The target was a KOW domain-containing protein from a marine sediment metagenome.

Target sequence: MAARGVEVGEKVRIRHGDRKGKLGVVIAHERRKTQSRLWNGRIEIKQHLTYVVEFDEDISQRRVPGSYLDLV

Starting antibody Fv, numbered sequentially along each chain: VH: EVQLVQSGAEVKKPGESLKISCQAFGYNFTTYTVEWIRQMPGQGLEWIGLIVPQFGVANYNENFKGQATLSADKSSSTAYLQWSSLKASDTAMYFCARGRFALLSGGRFDYWGQGTMVTVSS VL: DVVMTQTPLSLPVTPGEPASISCTSGQSLLDSNGNSSLHWYLQKPGQSPKLLIYKASERASGVPDRFSGSGSGTDFTLKISRVEAEDVGVYFCSQSFRNPITFGQGTKLEIK

Backbone model:
Amino acid sequence: MAARGVEVGEKVRIRHGDRKGKLGVVIAHERRKTQSRLWNGRIEIKQHLTYVVEFDEDISQRRVPGSYLDLV
Amino acid sequence: EVQLVQSGAEVKKPGESLKISCQAFGYNFTTYTVEWIRQMPGQGLEWIGLIVPQFGVANYNENFKGQATLSADKSSSTAYLQWSSLKASDTAMYFCARGRFALLSGGRFDYWGQGTMVTVSS
Amino acid sequence: DVVMTQTPLSLPVTPGEPASISCTSGQSLLDSNGNSSLHWYLQKPGQSPKLLIYKASERASGVPDRFSGSGSGTDFTLKISRVEAEDVGVYFCSQSFRNPITFGQGTKLEIK
């Protein structure tokens, strides 16, 4: 994929955070909405794609932002 | 010890909805997926999709998007398959199975429920 | 979708003789760890499927050693060294390499 289109079943390595460097597989993804208050007081609603990763080391599952994933 | 127990057989009319359950026993419900597979009479197996109970996140076979809805209730260790607007061609045995992508100690579907027969006829 | 093709679709066997079932996939099932994401299930009459072989060649717990799996990548074989009456049923291969999970058409093994 030309952008951050990680498919379910693909192997990934975590780029950031407490699991940096760990290997896993994407088992699901979802679109999530977030709200934030901007400096001018307005509410911004954003949609972004998050992934559920099943980690090789302990089979634990975590939600991970797409920006944290490197394809292996 | 590991067991998946499904709700009983159902007879439906075209246009009705379906909700069947799959209750898990003998393992930590939130560490595996629950996946749904159907078998039309005299035919092979079709994967419908999966639910990740820990997060309530589902993925679907594209053929069943808009028809199937998967959910899970962590407090009762139960997964659900809902099917909107049934057709006669949806007559099938519906199975749940537990899954995970890591294959270190077993296959994707190492335990299956007993199946729920759904008959759709007028 | 990954197409899974089984042969034969019908397999009549004399008790005590060997049986062999072929499964081919439309694309390689080999993962980055060198394992093939190919599994075999047996559905005995009136029952749900049960896992028989995983990762092409690993027997599931409680599966007799007369069952063996082999192959890698795209071509896989399930063998039964000596068929017994309890082996009657439909055998399915399945790939778990890519969603949607797909199955072969099934091979009906029966005693002749």

All structures and effects were predicted by computer, and none was measured in a lab.

## Candidate 1

Heavy-chain Thr31Lys/Tyr32Phe/Phe101Leu was predicted to bind more weakly than the starting design, which remained the incumbent. In CDR-H3, Phe101 had rested against target Val8, Gly9, Val25 and Ile27. Leucine kept the backbone hydrogen bond to target Glu54 but lost that hydrophobic packing, a likely cost, since both CDR-H1 positions stayed peripheral.

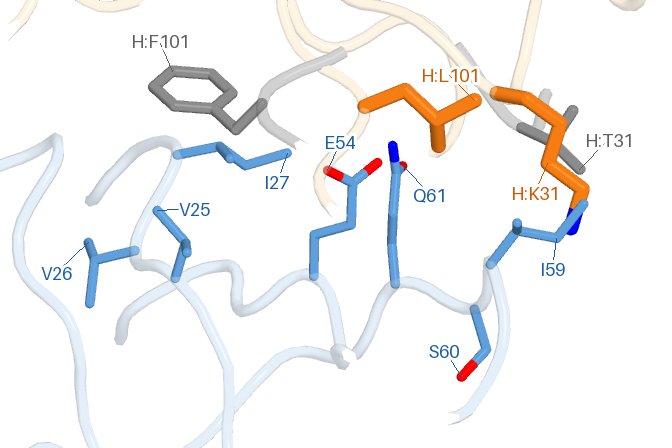
Heavy-chain Phe101Leu and Thr31Lys near target Val25, Ile27, Glu54 and Gln61, with old side chains gray, new ones orange and target residues blue. Each close-up shows one of several predicted models, with close polar atoms joined by dashes; the discussion ignores those that don't recur across predictions.

## Candidate 2

Heavy-chain Gly99Arg was expected to enhance affinity and became the incumbent. Neither residue made a lasting target contact from this CDR-H3 position, so the effect may have been indirect, perhaps through replacing a flexible glycine. Light-chain Arg98 gained contact with target Glu7, while heavy-chain Phe101 lost its contact with target Gly9.

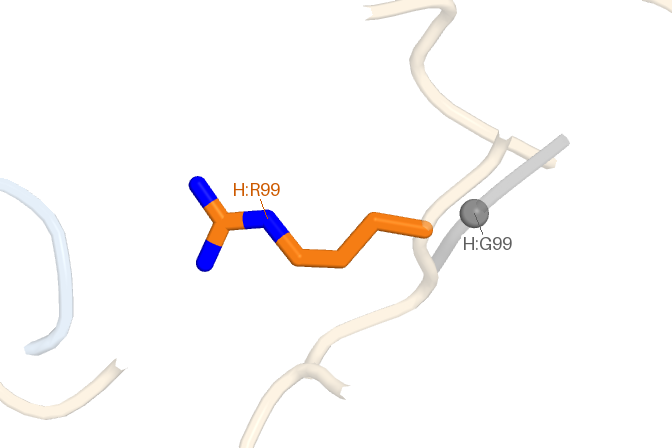
Heavy-chain Gly99Arg, with no target residue near enough to draw.

## Candidate 3

For heavy-chain Leu50Ile/Phe55Pro/Ala102Ile, the predicted effect was strongly negative, and no reliable complex emerged. In the incumbent, CDR-H2 Phe55 lay against target Val52, Gln61, Arg62 and Arg63. Proline would remove that broad aromatic surface and constrain the backbone, although its share of the loss was not isolated.

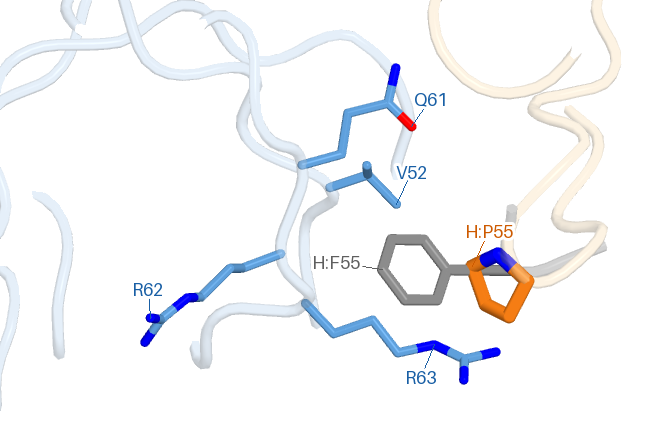
Heavy-chain Phe55Pro overlaid on the incumbent's pose, beside target Val52 and Gln61 to Arg63.

## Candidate 4

Heavy-chain Thr30Leu/Thr31Ser/Gln54Asn left predicted affinity about unchanged and was not kept. All three original residues only grazed the target around Gln61. Asn54 added a hydrogen bond to that glutamine, but such bonds at an interface's edge compete with water and may bring little.

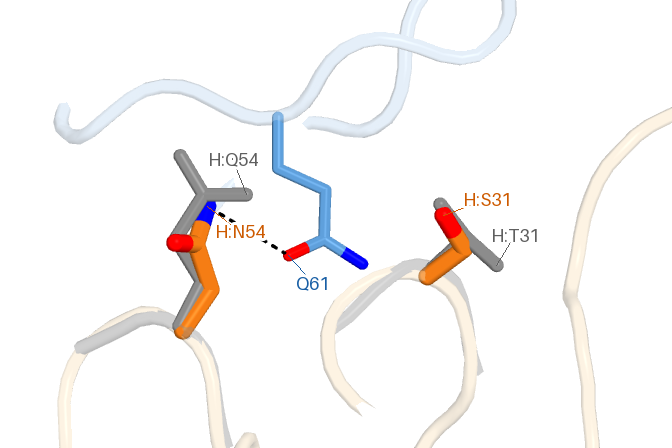
Heavy-chain Thr31Ser and Gln54Asn beside target Gln61.

## Candidate 5

Heavy-chain Val57Leu/Ala102Arg with light-chain Arg98Met was expected to hurt greatly, and could not be placed on the target with confidence. Methionine gave up the charge behind Arg98's salt bridges to target Glu7 and Glu10. The larger heavy-chain residues may also have crowded the target, where Val57 had met Glu30 and Val52, and Ala102 had met Glu54.

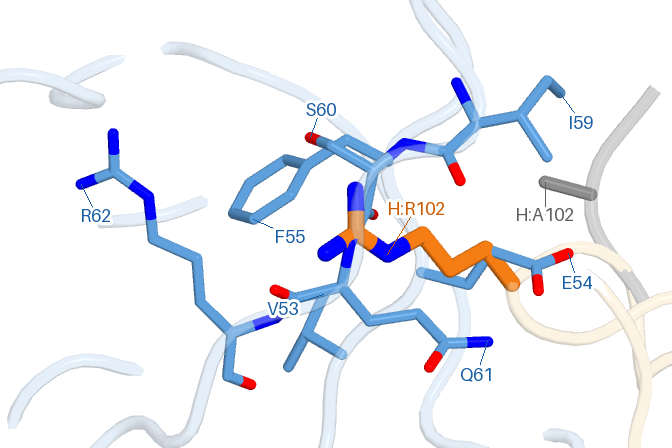
Heavy-chain Ala102Arg overlaid on the incumbent's pose, near target Glu54, Ile59 and Gln61.

## Candidate 6

Heavy-chain Ala102Ile alone was expected to reduce affinity and was dropped. Isoleucine preserved alanine's packing and backbone hydrogen bond with target Glu54, and also reached target Val25 and Ile59. Heavy-chain Arg100 gained a hydrogen bond to the backbone of that Ile59. These added contacts did not explain the decline.

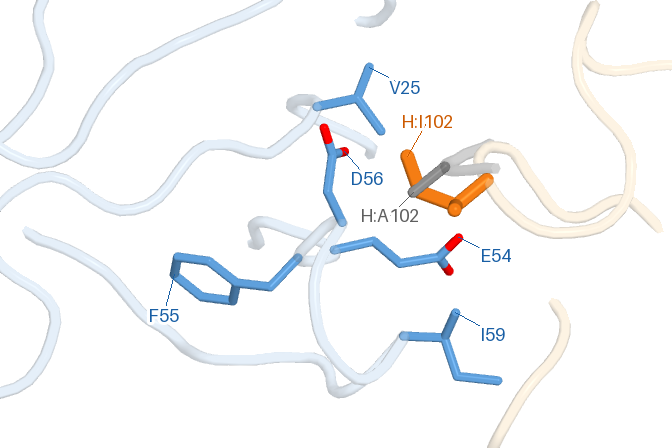
Heavy-chain Ala102Ile among target Val25, Glu54 and Ile59.

## Candidate 7

With heavy-chain Phe101Pro, the antibody was predicted to bind more weakly, so the incumbent stood. Proline still met target Ile27 but no longer covered Val8 or Val25. The backbone hydrogen bond to target Glu54 also went, consistent with proline's missing amide hydrogen. Elsewhere, heavy-chain Phe55 lost its bond to target Arg63, and light-chain Arg98 its packing against target Glu7.

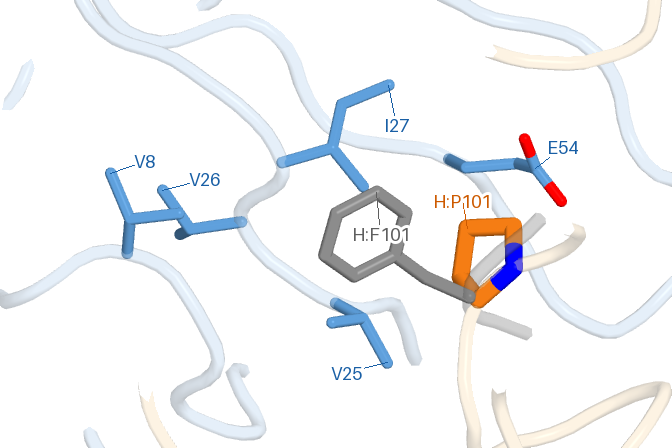
Heavy-chain Phe101Pro facing target Val8, Val25, Ile27 and Glu54.

## Candidate 8

Heavy-chain Val57Asp/Arg100Val/Ala102Phe was expected to reduce affinity sharply, and gave no dependable binding geometry. Aspartate would put a negative charge where valine had touched target Glu30 and Val52, plausibly repelling the first and suiting the second poorly. Shortening Arg100, which contacted target Ile59, or enlarging Ala102 could also have contributed.

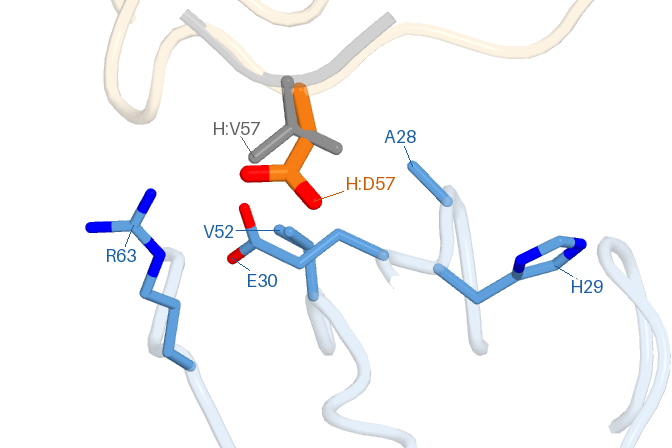
Heavy-chain Val57Asp overlaid on the incumbent's pose, near target Glu30 and Val52.

## Candidate 9

The predicted effect of heavy-chain Thr31Ile/Leu50Tyr/Val52Ile/Gln54Glu was large and negative. Ile31 reached target Ile59, Tyr50 hydrogen-bonded to the backbone of target Ile27, and positions 52 and 54 kept their partners. However, CDR-H2 neighbors Phe55, Val57 and Asn59 lost interactions with target Arg63, Val52 and Ala28, respectively. The added bulk may have unseated that loop.

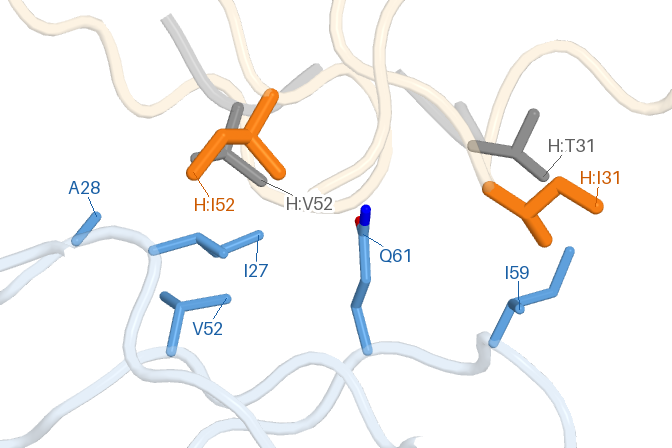
Heavy-chain Val52Ile and Thr31Ile near target Ile27, Val52 and Ile59.

## Candidate 10

Heavy-chain Phe55Tyr/Ala102Leu/Leu103Ile with light-chain Phe97Tyr was predicted to bind far more weakly. Previously, heavy-chain Phe55 had lain by target Val52 and Gln61 to Arg63, Ala102 by target Glu54, and Leu103 by target Asp56. An extra hydroxyl or altered shape might have disturbed these fits, but without a trustworthy complex the cause remained unclear.

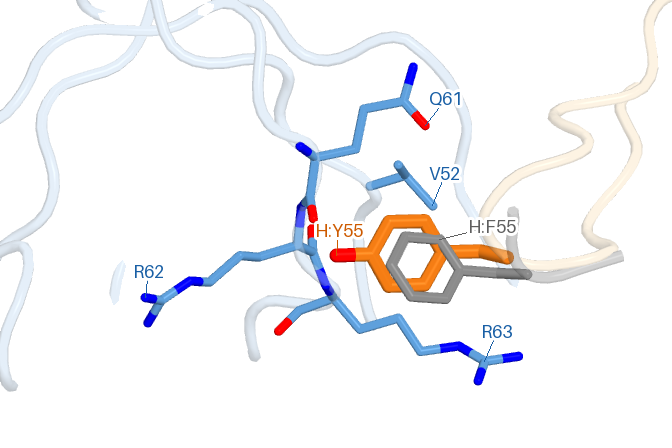
Heavy-chain Phe55Tyr overlaid on the incumbent's pose, against target Val52 and Gln61 to Arg63.

## Candidate 11

Light-chain Arg98Ile was expected to hurt severely, leaving the antibody's placement uncertain. This CDR-L3 arginine had formed salt bridges with target Glu7 and Glu10, which an uncharged, branched side chain cannot make. As a lone mutation, it suggested that the incumbent relied on that charge pairing, in agreement with candidate 5.

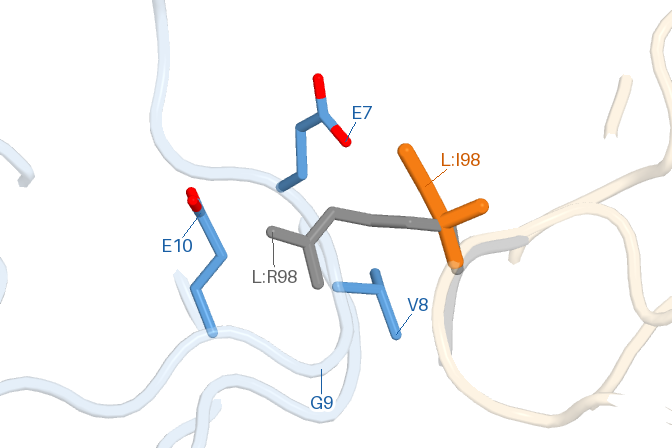
Light-chain Arg98Ile overlaid on the incumbent's pose, beside target Glu7 to Glu10.

## Candidate 12

Combining heavy-chain Thr31Ser/Asn59Ser/Leu103Met with light-chain Asn99Ile was expected to reduce affinity greatly. Heavy-chain Asn59 had sat against target Ala28 and His29 and hydrogen-bonded to the latter's backbone, whereas the shorter serine only brushed them. The other mutated sites changed little, but light-chain Arg98 lost its packing against target Glu7 and Glu10. Either loss could have mattered.

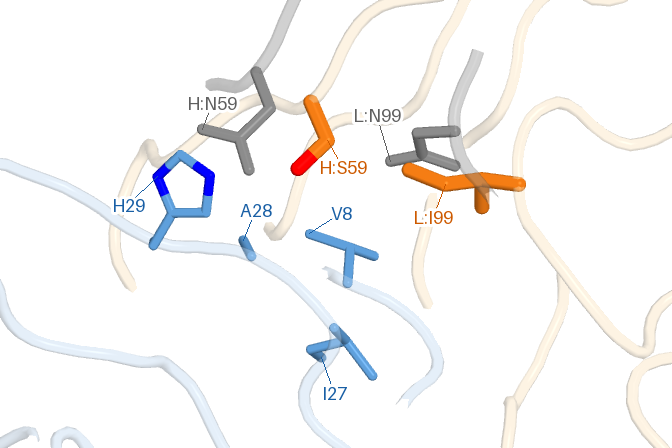
Heavy-chain Asn59Ser and light-chain Asn99Ile near target Val8, Ala28 and His29.

## Candidate 13

Heavy-chain Phe101Pro/Leu104Gln with light-chain Phe97Tyr/Asn99Phe was predicted to bind more tightly and became the incumbent. The antibody shifted on the target. Light-chain Phe99 covered target Val8, Gly9 and Ile27, where asparagine had met only Val8, and heavy-chain Pro101 settled against target Glu54, Asp56 and Ile59. The new glutamine and tyrosine made no persistent contacts.

Phe101Pro alone had been unfavorable, so the light-chain ring plausibly compensated by taking over the hydrophobic patch. In the heavy chain, Thr31 gained a backbone hydrogen bond to target Gln61 and Tyr32 reached target Ile59, while Phe55 and Asn59 lost their bonds to target Arg63 and His29.

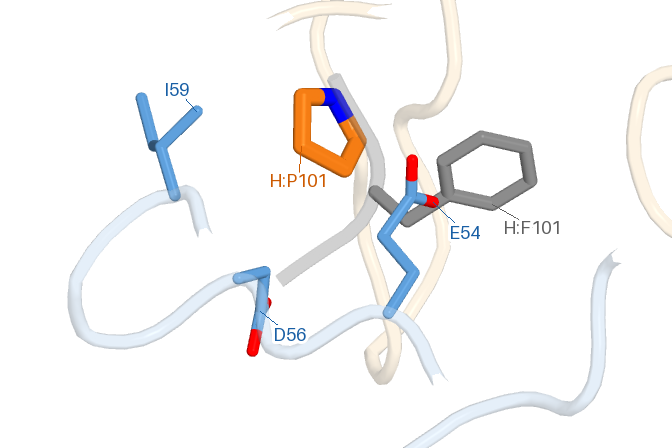
Heavy-chain Phe101Pro near target Glu54, Asp56 and Ile59, with the previous binder overlaid on the new pose.

## Candidate 14

Heavy-chain Tyr32Phe/Leu50Val/Leu103Ile had a negative predicted effect and was discarded. Phe32 lost tyrosine's contact with target Ile59, and position 50 stayed marginal. Leu103 had touched target Leu23 and Gly24 and made a backbone hydrogen bond to Asp56, whereas isoleucine merely leaned on Asp56. Hydrogen bonds gained elsewhere, to target Lys11 and Asp56, apparently did not offset these losses and those at target Gln61 and Ile27.

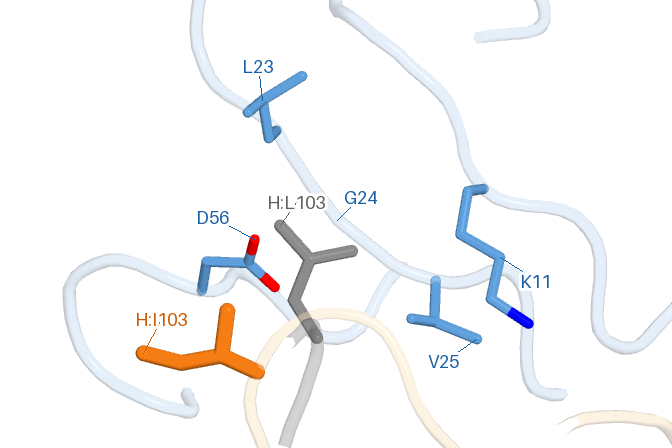
Heavy-chain Leu103Ile near target Leu23, Gly24 and Asp56.

## Candidate 15

Heavy-chain Gln54Leu/Ala102Ile with light-chain Ser96Asn was expected to help and was adopted. Ala102 had only skimmed target Asp56, but isoleucine met target Val25 and made a backbone hydrogen bond to Glu54. Heavy-chain Gln104 and Ser105 gained backbone bonds to target Asp56. Leu54 remained peripheral, and light-chain position 96 still lacked stable contact. The shifted pose may have accommodated isoleucine better than in candidate 6, though the accompanying mutations could share the credit.

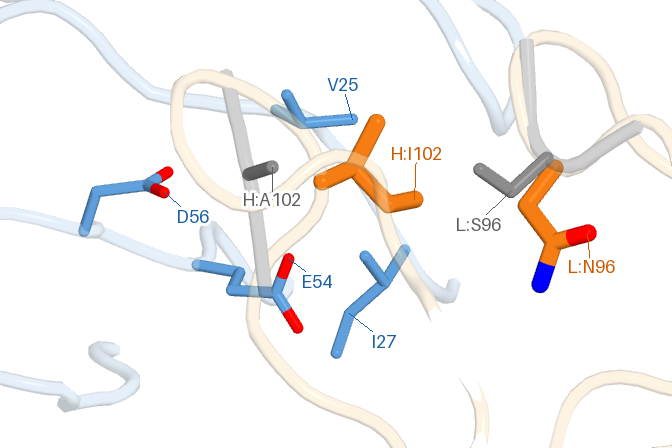
Heavy-chain Ala102Ile and light-chain Ser96Asn with target Val25, Ile27, Glu54 and Asp56.

## The resulting design

Candidate 15 was the best overall, with a confidently modelled interface, and was predicted to bind far more tightly than the start. It carried heavy-chain Gln54Leu/Gly99Arg/Phe101Pro/Ala102Ile/Leu104Gln and light-chain Ser96Asn/Phe97Tyr/Asn99Phe.

Final sequence: VH: EVQLVQSGAEVKKPGESLKISCQAFGYNFTTYTVEWIRQMPGQGLEWIGLIVPLFGVANYNENFKGQATLSADKSSSTAYLQWSSLKASDTAMYFCARRRPILQSGGRFDYWGQGTMVTVSS VL: DVVMTQTPLSLPVTPGEPASISCTSGQSLLDSNGNSSLHWYLQKPGQSPKLLIYKASERASGVPDRFSGSGSGTDFTLKISRVEAEDVGVYFCSQNYRFPITFGQGTKLEIK

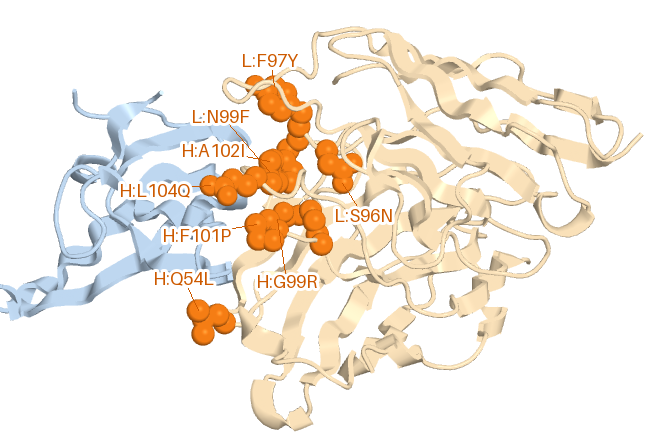
The final complex, with the target pale blue, the binder pale orange and side chains that differ from the start as orange spheres.

## What the predictions favored

The predictions favored an aromatic ring over target Val8 and Ile27, supplied first by heavy-chain Phe101 and finally by light-chain Phe99. Heavy-chain Val52, Phe55 and Val57 provided a hydrophobic surface around target Val52, with polar Asn59 bonding to the target's backbone and Thr31 and Tyr32 covering target Ile59.

The target's acidic Glu54 and Asp56 were best met by a salt bridge from heavy-chain Arg99 to the former, and by backbone hydrogen bonds from heavy-chain residues 102 to 105. Within that stretch, aliphatic Ile102 and Leu103 covered target Val25, while light-chain Tyr97 engaged target Lys11.

The clearest changes to avoid were removing the aromatic cover without a replacement and, at least in the earlier pose, removing light-chain Arg98's charge. Combinations altering heavy-chain Phe55, Val57, Asn59 or Leu103 also fared poorly. Heavy-chain Pro101 and Ile102 were favored only alongside other mutations in the shifted pose.